The target is an S100 protein from Pteropodinae, a group of fruit bats, and belongs to a family of small, helical calcium-binding proteins. Its site spans a loop, the helices nearby and the end of the chain, with hydrophobic side chains flanked by charged ones. The binder is a nanobody, numbered sequentially rather than by an antibody scheme.

Target sequence: MSELEKAVVALIGVFHQYSGREGDKHKLKKSELKELLSNELPHFLEEIREQEAVDKVMEALDLDGDGECDFREFMAFVAMVTTACHEFFEQE

Starting nanobody: QVQLQESGGGLVQPGGSLRLSCIASGRVSFILAVGWFRQVPGKERTFVSGIWWREPTSYYVNSVKGRFTISRDRAKNTVYLQMNSLKPEDTAVYYCAALTLLGLETYWGQGTQVTVSS

This is the structural model for those sequences.
Amino acid sequence: MSELEKAVVALIGVFHQYSGREGDKHKLKKSELKELLSNELPHFLEEIREQEAVDKVMEALDLDGDGECDFREFMAFVAMVTTACHEFFEQE
Amino acid sequence: QVQLQESGGGLVQPGGSLRLSCIASGRVSFILAVGWFRQVPGKERTFVSGIWWREPTSYYVNSVKGRFTISRDRAKNTVYLQMNSLKPEDTAVYYCAALTLLGLETYWGQGTQVTVSS
């Protein structure tokens, strides 16, 4: 499997690992999002224990205001972070 | 929300060295990456070097590889750029930058002038 194919599978798998913890849910609750960020992005969010960071991420992604994050919203977050990092490290 | 203050710029002869420092303050726990950019009058600001805040992997534009070294000291909230073998073409205003998780915004210092001339 190519590196890009591995990345696609990993993103789907990580989302469902955390969204599925309380039954067959297709959305991340705030607590599940906090665990996902803490465990899977430890180098970005070393101090994720600060609830403020999780709250701000959920607020930015929760378009319908239900306090949960669906897969499309999760992917928008990944895209925003990846794009910001790519632009910051503008290599020639 | 993050404030950056640079120091260490100045006038130096070709082949000389300078060490730039940048102290970060404010909401520093949200910093993802820090780096140095430079700007020559009349041109756009360009990337020089960057480093992840919590993982010490660094990146350099090709023109400075082997001559410049970026580092950071998280205990002091400080970023350094050691510039060796300086050339006239390195003359620019050097800006410290921090990319933060808060709004995915980049915060900038005020800039410090580096001039390399005989």

All structures and outcomes here are computed predictions, untested by experiment. Each candidate carries mutations in the nanobody and is compared with the parent sequence, the best design so far.

What's the binding verdict on A98L/L99I? Strongly unfavorable: predicted binding is much weaker. In the parent's CDR3, L99 rests against target A84, C85 and F88, while A98 only grazes F88. The candidate cannot be placed reliably on the target. Extra bulk at 98 or branching near the backbone at 99 may spoil the fit.

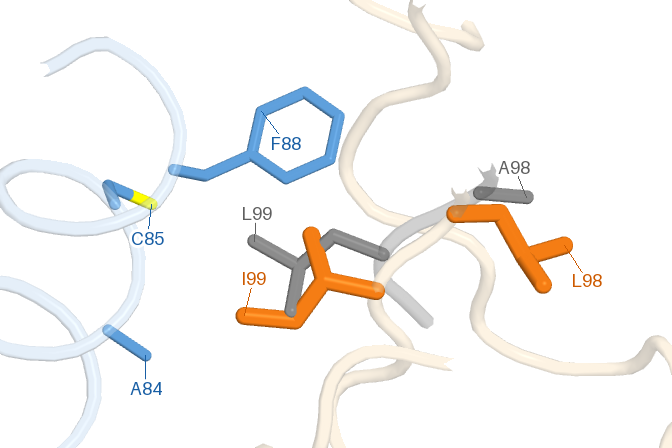
A98L/L99I beside target A84, C85 and F88, with old side chains gray, new ones orange and target residues blue. Only one of the repeated predictions is pictured each time, with dashes for its possible hydrogen bonds; the text counts only contacts that most of the models share.

How should R54N/T100S rank against the parent sequence in binding? About level, by prediction. In CDR2, asparagine keeps R54's packing against target H43 and E46, trading the salt bridge to E46 for a hydrogen bond to the backbone of F44. That exchange, with new contacts from binder S29 and E55, may balance out. Position 100 makes no lasting contact either way, and the parent stays.

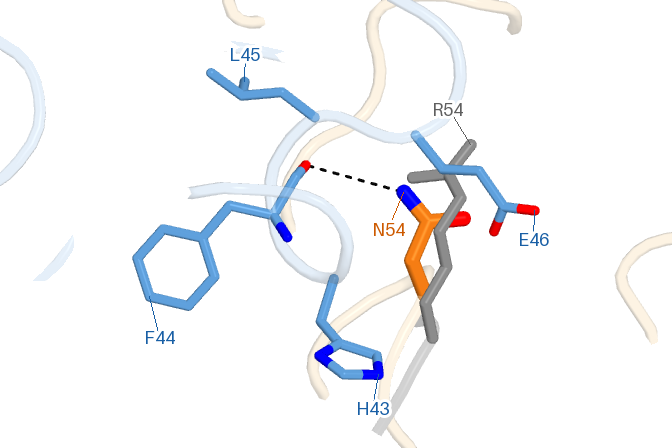
R54N with target H43, F44, L45 and E46.

Is the interaction likely to be reinforced by F30Y/S58A? No, it is likely left as is. Either ring at CDR1 position 30 lies against target A53, so the added hydroxyl seems to offer little. Position 58 in CDR2 has no stable hold on the target before or after. Neither mutation is kept.

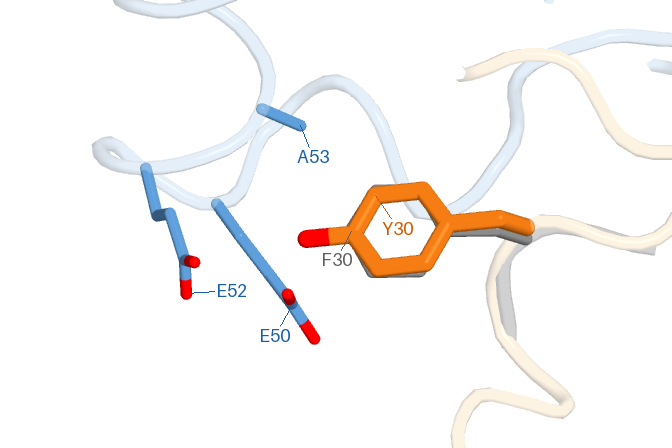
F30Y near target E50, E52 and A53.

What's the verdict on E55L? Favorable: stronger predicted binding. The CDR2 glutamate only brushes target H43, whereas leucine packs against it, and framework F37 gains contact with target Q91. A nonpolar side chain probably covers the histidine ring at less cost than a carboxylate, which prefers water. E55L enters the parent sequence.

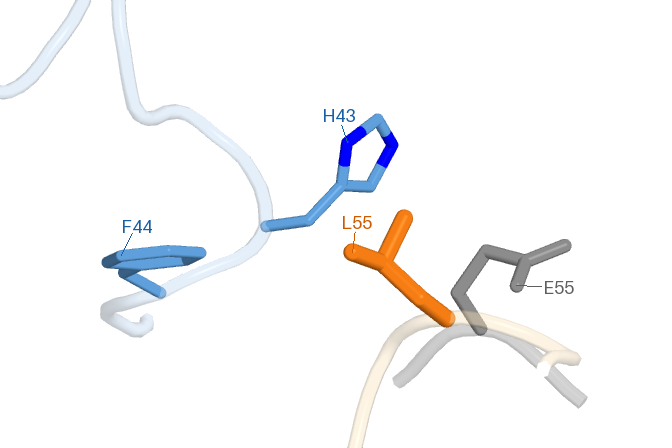
E55L beside target H43 and F44.

Where should S29I/G50P rank? Below the parent in predicted binding. In CDR1, S29 sits against target E46 and R49, but isoleucine merely skims F44, E47, E50 and A53. Proline at CDR2 position 50 makes closer contact with target F89 than glycine does. The loss could come from a greasy side chain in polar surroundings or from proline's constraint on the backbone.

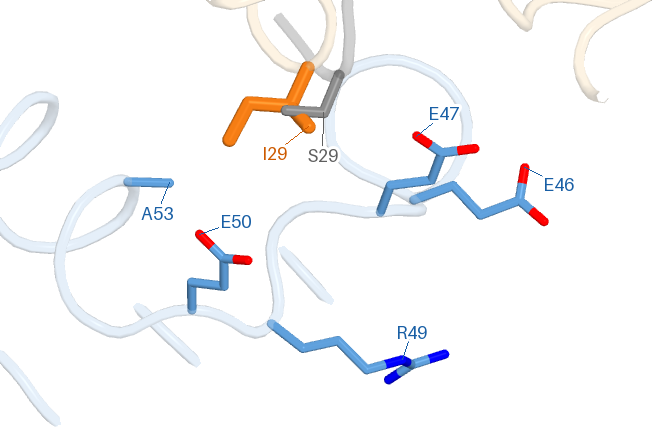
S29I among target E46, E47, R49, E50 and A53.

Is R54Y/L99W likely to strengthen the interaction? No, it is likely undermined severely. The parent's R54 lies along the target loop from H43 to E46, and its L99 meets A84, C85 and F88. No dependable binding arrangement emerges for the candidate. Tryptophan may be too large for the leucine's space, though the tyrosine could share the blame.

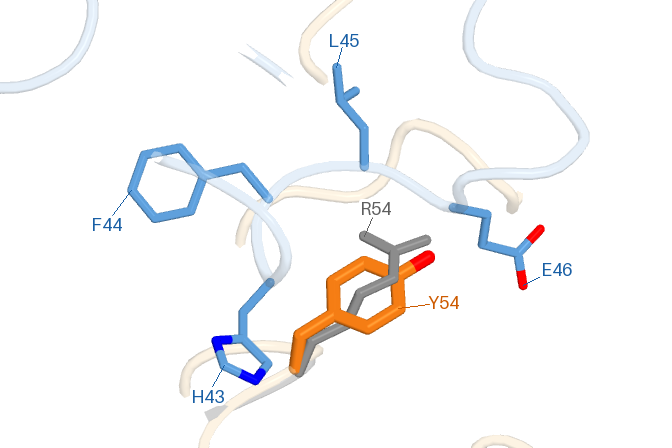
R54Y, laid onto the earlier design's pose, with target H43, F44, L45 and E46.

What's the binding verdict on L101F/L102I? Favorable, with tighter binding expected. At CDR3 position 101, leucine touches target L45 and F77, while phenylalanine also reaches L41, F44 and V81, apparently filling a hydrophobic pocket more completely. I102 keeps the contact with target K56 and adds A53. Binder F30 loses A53, and binder L32 gains target C85. Both mutations are carried forward.

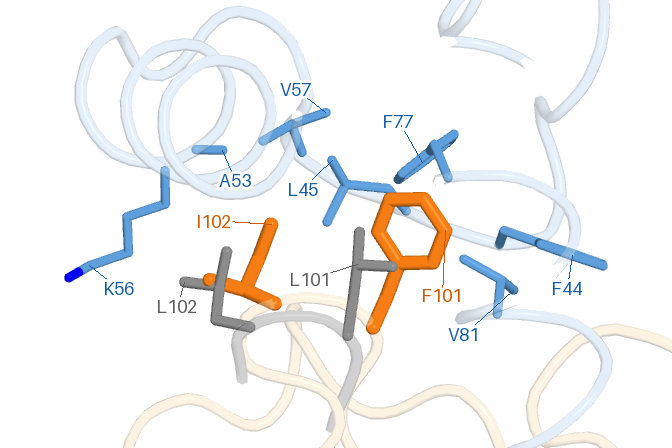
L101F/L102I with target F44, L45, A53, K56, V57, F77 and V81.

How should L32R/F101I rank against this parent? Far below it in predicted binding. The parent's L32, in CDR1, covers target F44 and C85, and its F101 occupies the pocket. The model finds no convincing placement for the candidate. Putting a charge on a nonpolar patch and removing the ring are both plausible causes.

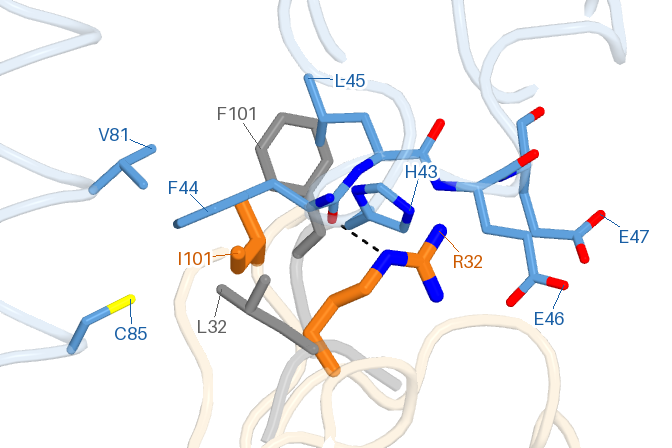
L32R/F101I near target H43 to E47, V81 and C85.

Is the interaction likely to be reinforced by F30N/W52F? Yes, likely reinforced. F30 now has only glancing contact with target L45 and E50, whereas asparagine settles against L45. In CDR2, F52 keeps tryptophan's contacts with target C85 and F89 but releases F44, which binder L55 picks up. Binder Y59 also gains target Q91. Smaller side chains may let the loops seat better, though neither mutation can be credited alone. Both join the parent sequence.

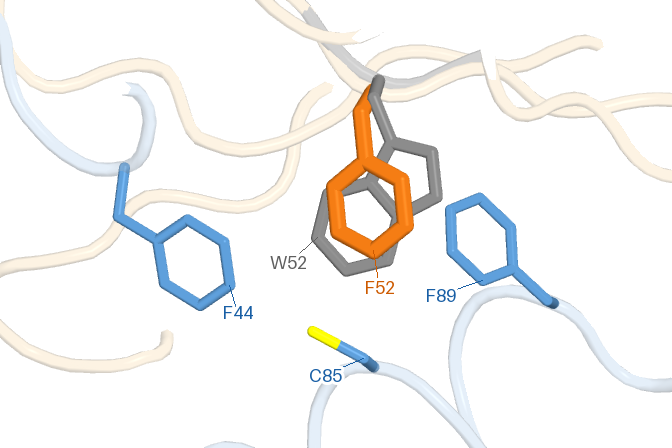
W52F with target F44, C85 and F89.

What's the verdict on G35A/F101I? Unfavorable: weaker modelled binding. Alanine at CDR1 position 35 gains packing on target F88, but framework F37 loses it. I101 retains target L45 and V81 while giving up F44 and F77, suggesting an underfilled pocket. Binder I102 also leaves target L45, and binder R27 comes near the like charge of target K56.

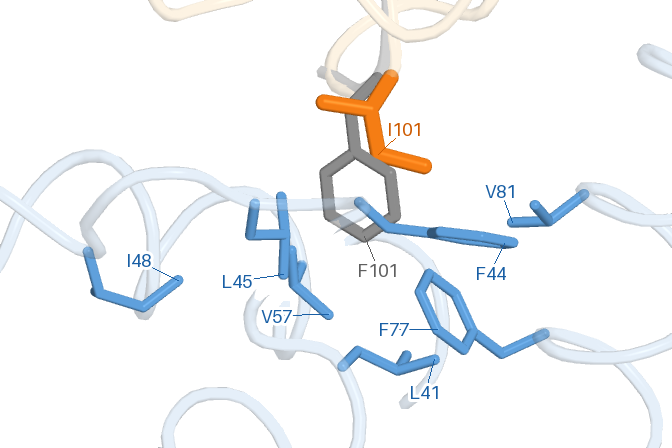
F101I among target L41, F44, L45, I48, V57, F77 and V81.

Where should R54Y alone rank? Below the parent, as computed. Tyrosine still lies against target H43 and E46, but a hydrogen bond replaces the salt bridge to E46. The earlier asparagine candidate also lacked that bridge and held level, so charge may be only part of the reason. A rigid ring may also suit this loop poorly.

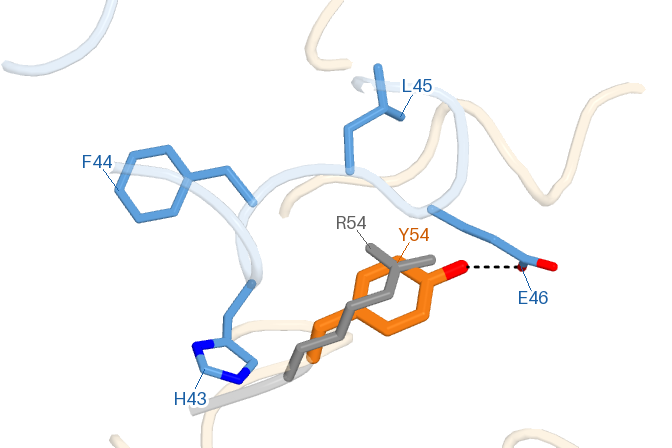
R54Y beside target H43, F44, L45 and E46.

Is F52L/Y59W likely to reinforce binding? No, it is predicted to weaken it greatly. Leucine at 52 keeps target F89 but loses C85. Tryptophan at CDR2 position 59 also keeps F89 but loses Q91, and framework F47 slips off target E90. Together the mutations seem to loosen the grip on the end of the target chain.

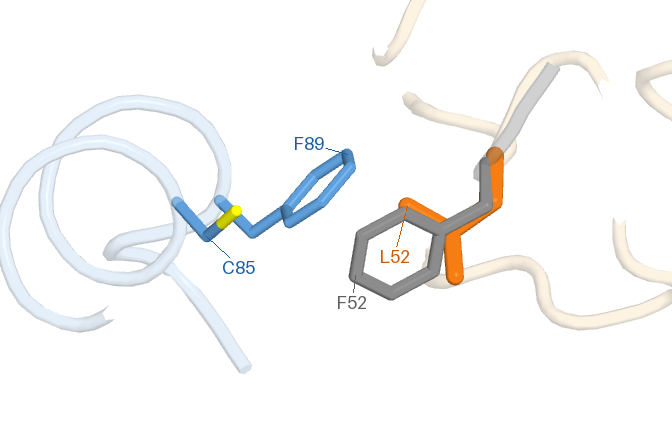
F52L with target C85 and F89.

What's the binding verdict on S29N/R54Y? Unfavorable, with weaker binding predicted. S29 packs on target E46 and shares a backbone hydrogen bond with it, whereas asparagine contacts E47 instead. Y54 keeps its packing on target H43 and E46 without the salt bridge. Since R54Y is unfavorable alone, the cost of S29N is unclear.

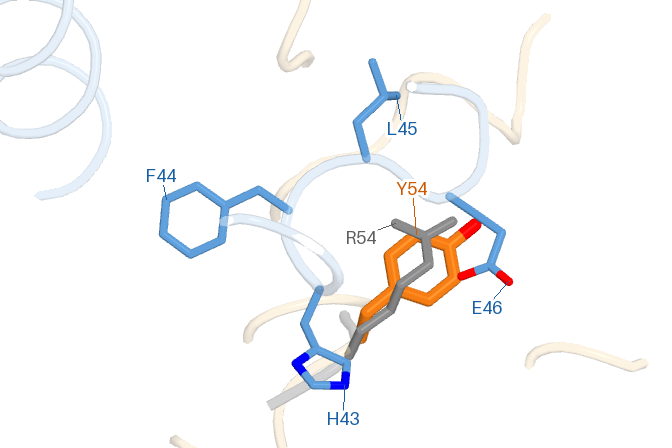
R54Y against target H43, F44, L45 and E46.

How should F101L rank against the parent sequence? Below it in expected binding. Restoring leucine preserves contact with target F44, L45 and V81 but loses F77. This single mutation shows that the predictions prefer phenylalanine here, probably because it fills the pocket better, and suggests that it contributed to the gain from L101F/L102I.

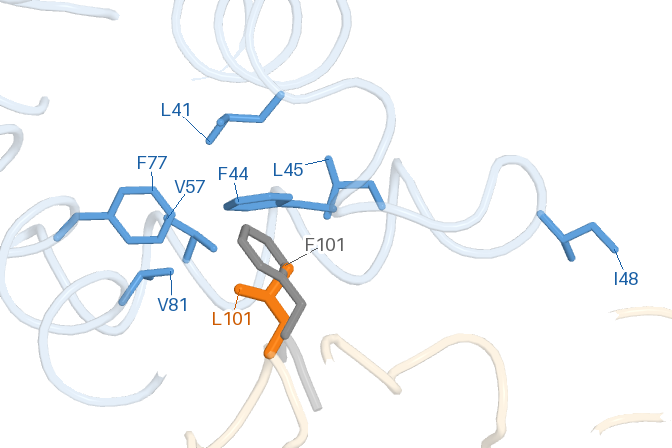
F101L with target L41, F44, L45, I48, V57, F77 and V81.

Is the interaction likely to be reinforced by Y59R/F101Y? No, it is likely undermined, and by a wide margin. R59 keeps target F89 and forms a salt bridge with E90, but loses Q91. Y101 holds target F44 and L45 but loses F77 and V81, perhaps because its hydroxyl is unwelcome in a nonpolar pocket. Binder F47 and I102 also lose target E90 and L45, respectively. The new salt bridge does not offset the combined changes.

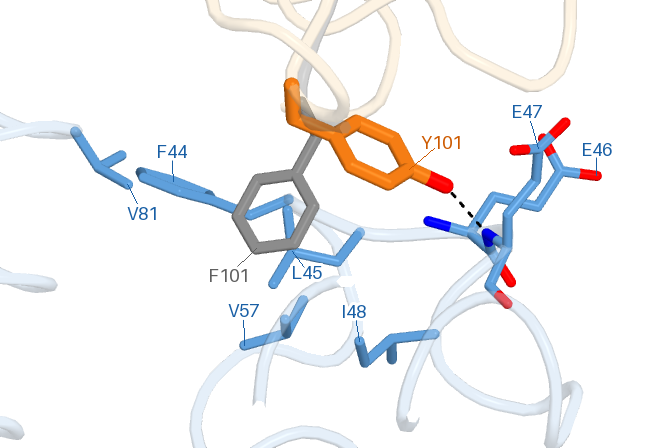
F101Y near target F44 to I48, V57 and V81.

What's the verdict on I31L/F52Q? Strongly unfavorable: much weaker predicted binding. Either residue at CDR1 position 31 only grazes target F44. Glutamine at 52 keeps target F89 but loses C85, as leucine did, and binder L55 loses target F44. The contacts point toward the missing aromatic ring, although its effect is not isolated.

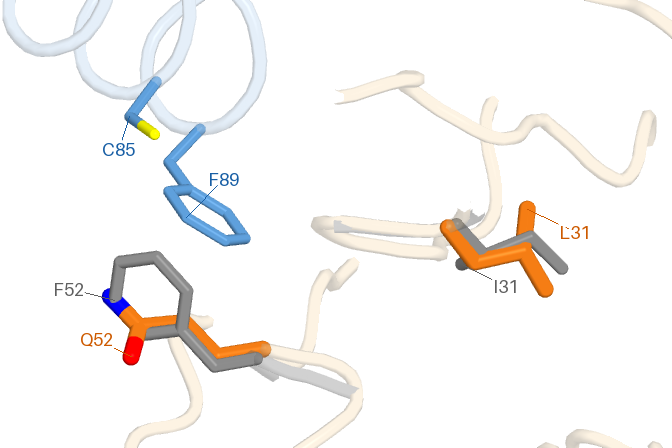
I31L/F52Q with target C85 and F89.

Where should L32W rank? Below the parent in predicted binding. Tryptophan keeps leucine's contacts with target F44 and C85 and adds V81, but binder L99 loses target A84 and C85. The larger side chain appears to gain its contact by crowding out a neighbor.

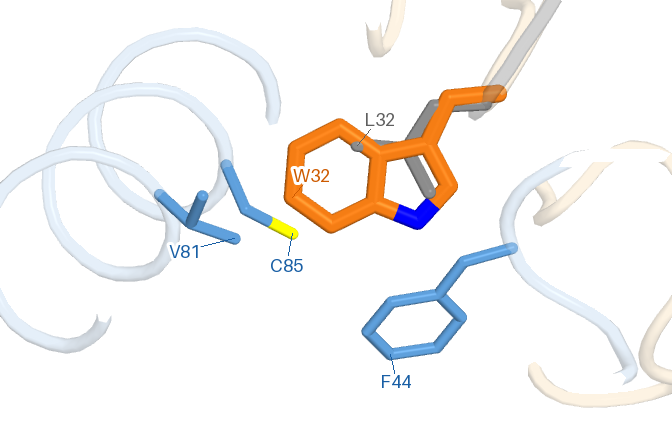
L32W beside target F44, V81 and C85.

The best design overall carries F30N/W52F/E55L/L101F/L102I. It is predicted to bind far better than the starting nanobody, and its interface is modelled with confidence.

Final nanobody: QVQLQESGGGLVQPGGSLRLSCIASGRVSNILAVGWFRQVPGKERTFVSGIFWRLPTSYYVNSVKGRFTISRDRAKNTVYLQMNSLKPEDTAVYYCAALTFIGLETYWGQGTQVTVSS

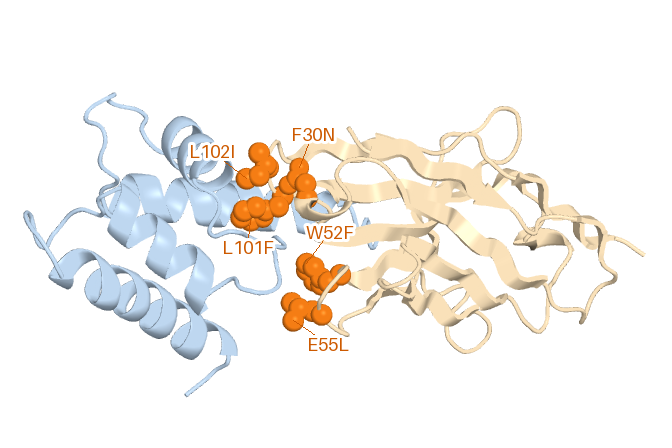
The whole final complex, with the target pale blue, the binder pale orange and side chains that differ from the start as orange spheres.

Against this target, the predictions favor a hydrophobic core of well-matched sizes. Binder position 101 does best with phenylalanine among target F44, L45, F77 and V81, and position 52 with phenylalanine against C85 and F89. Leucines suit binder positions 32 and 99, around target C85, and position 55, over H43 and F44. Binder A33, F37, F47, Y59, A97 and T106 surround target F88 and F89, while I102 and L104 extend the packing along the helices. At the rim, the favored design has small polar residues at 29 and 30, and arginine at 54 paired with target E46, though asparagine may serve there too.

The predictions argue against leucine at 101, tryptophan at 32 and tyrosine at 54. On the less direct evidence of paired mutations, they also discourage polar or charged groups in the core, isoleucine at 101, replacing L99 or Y59, and removing the ring at 52.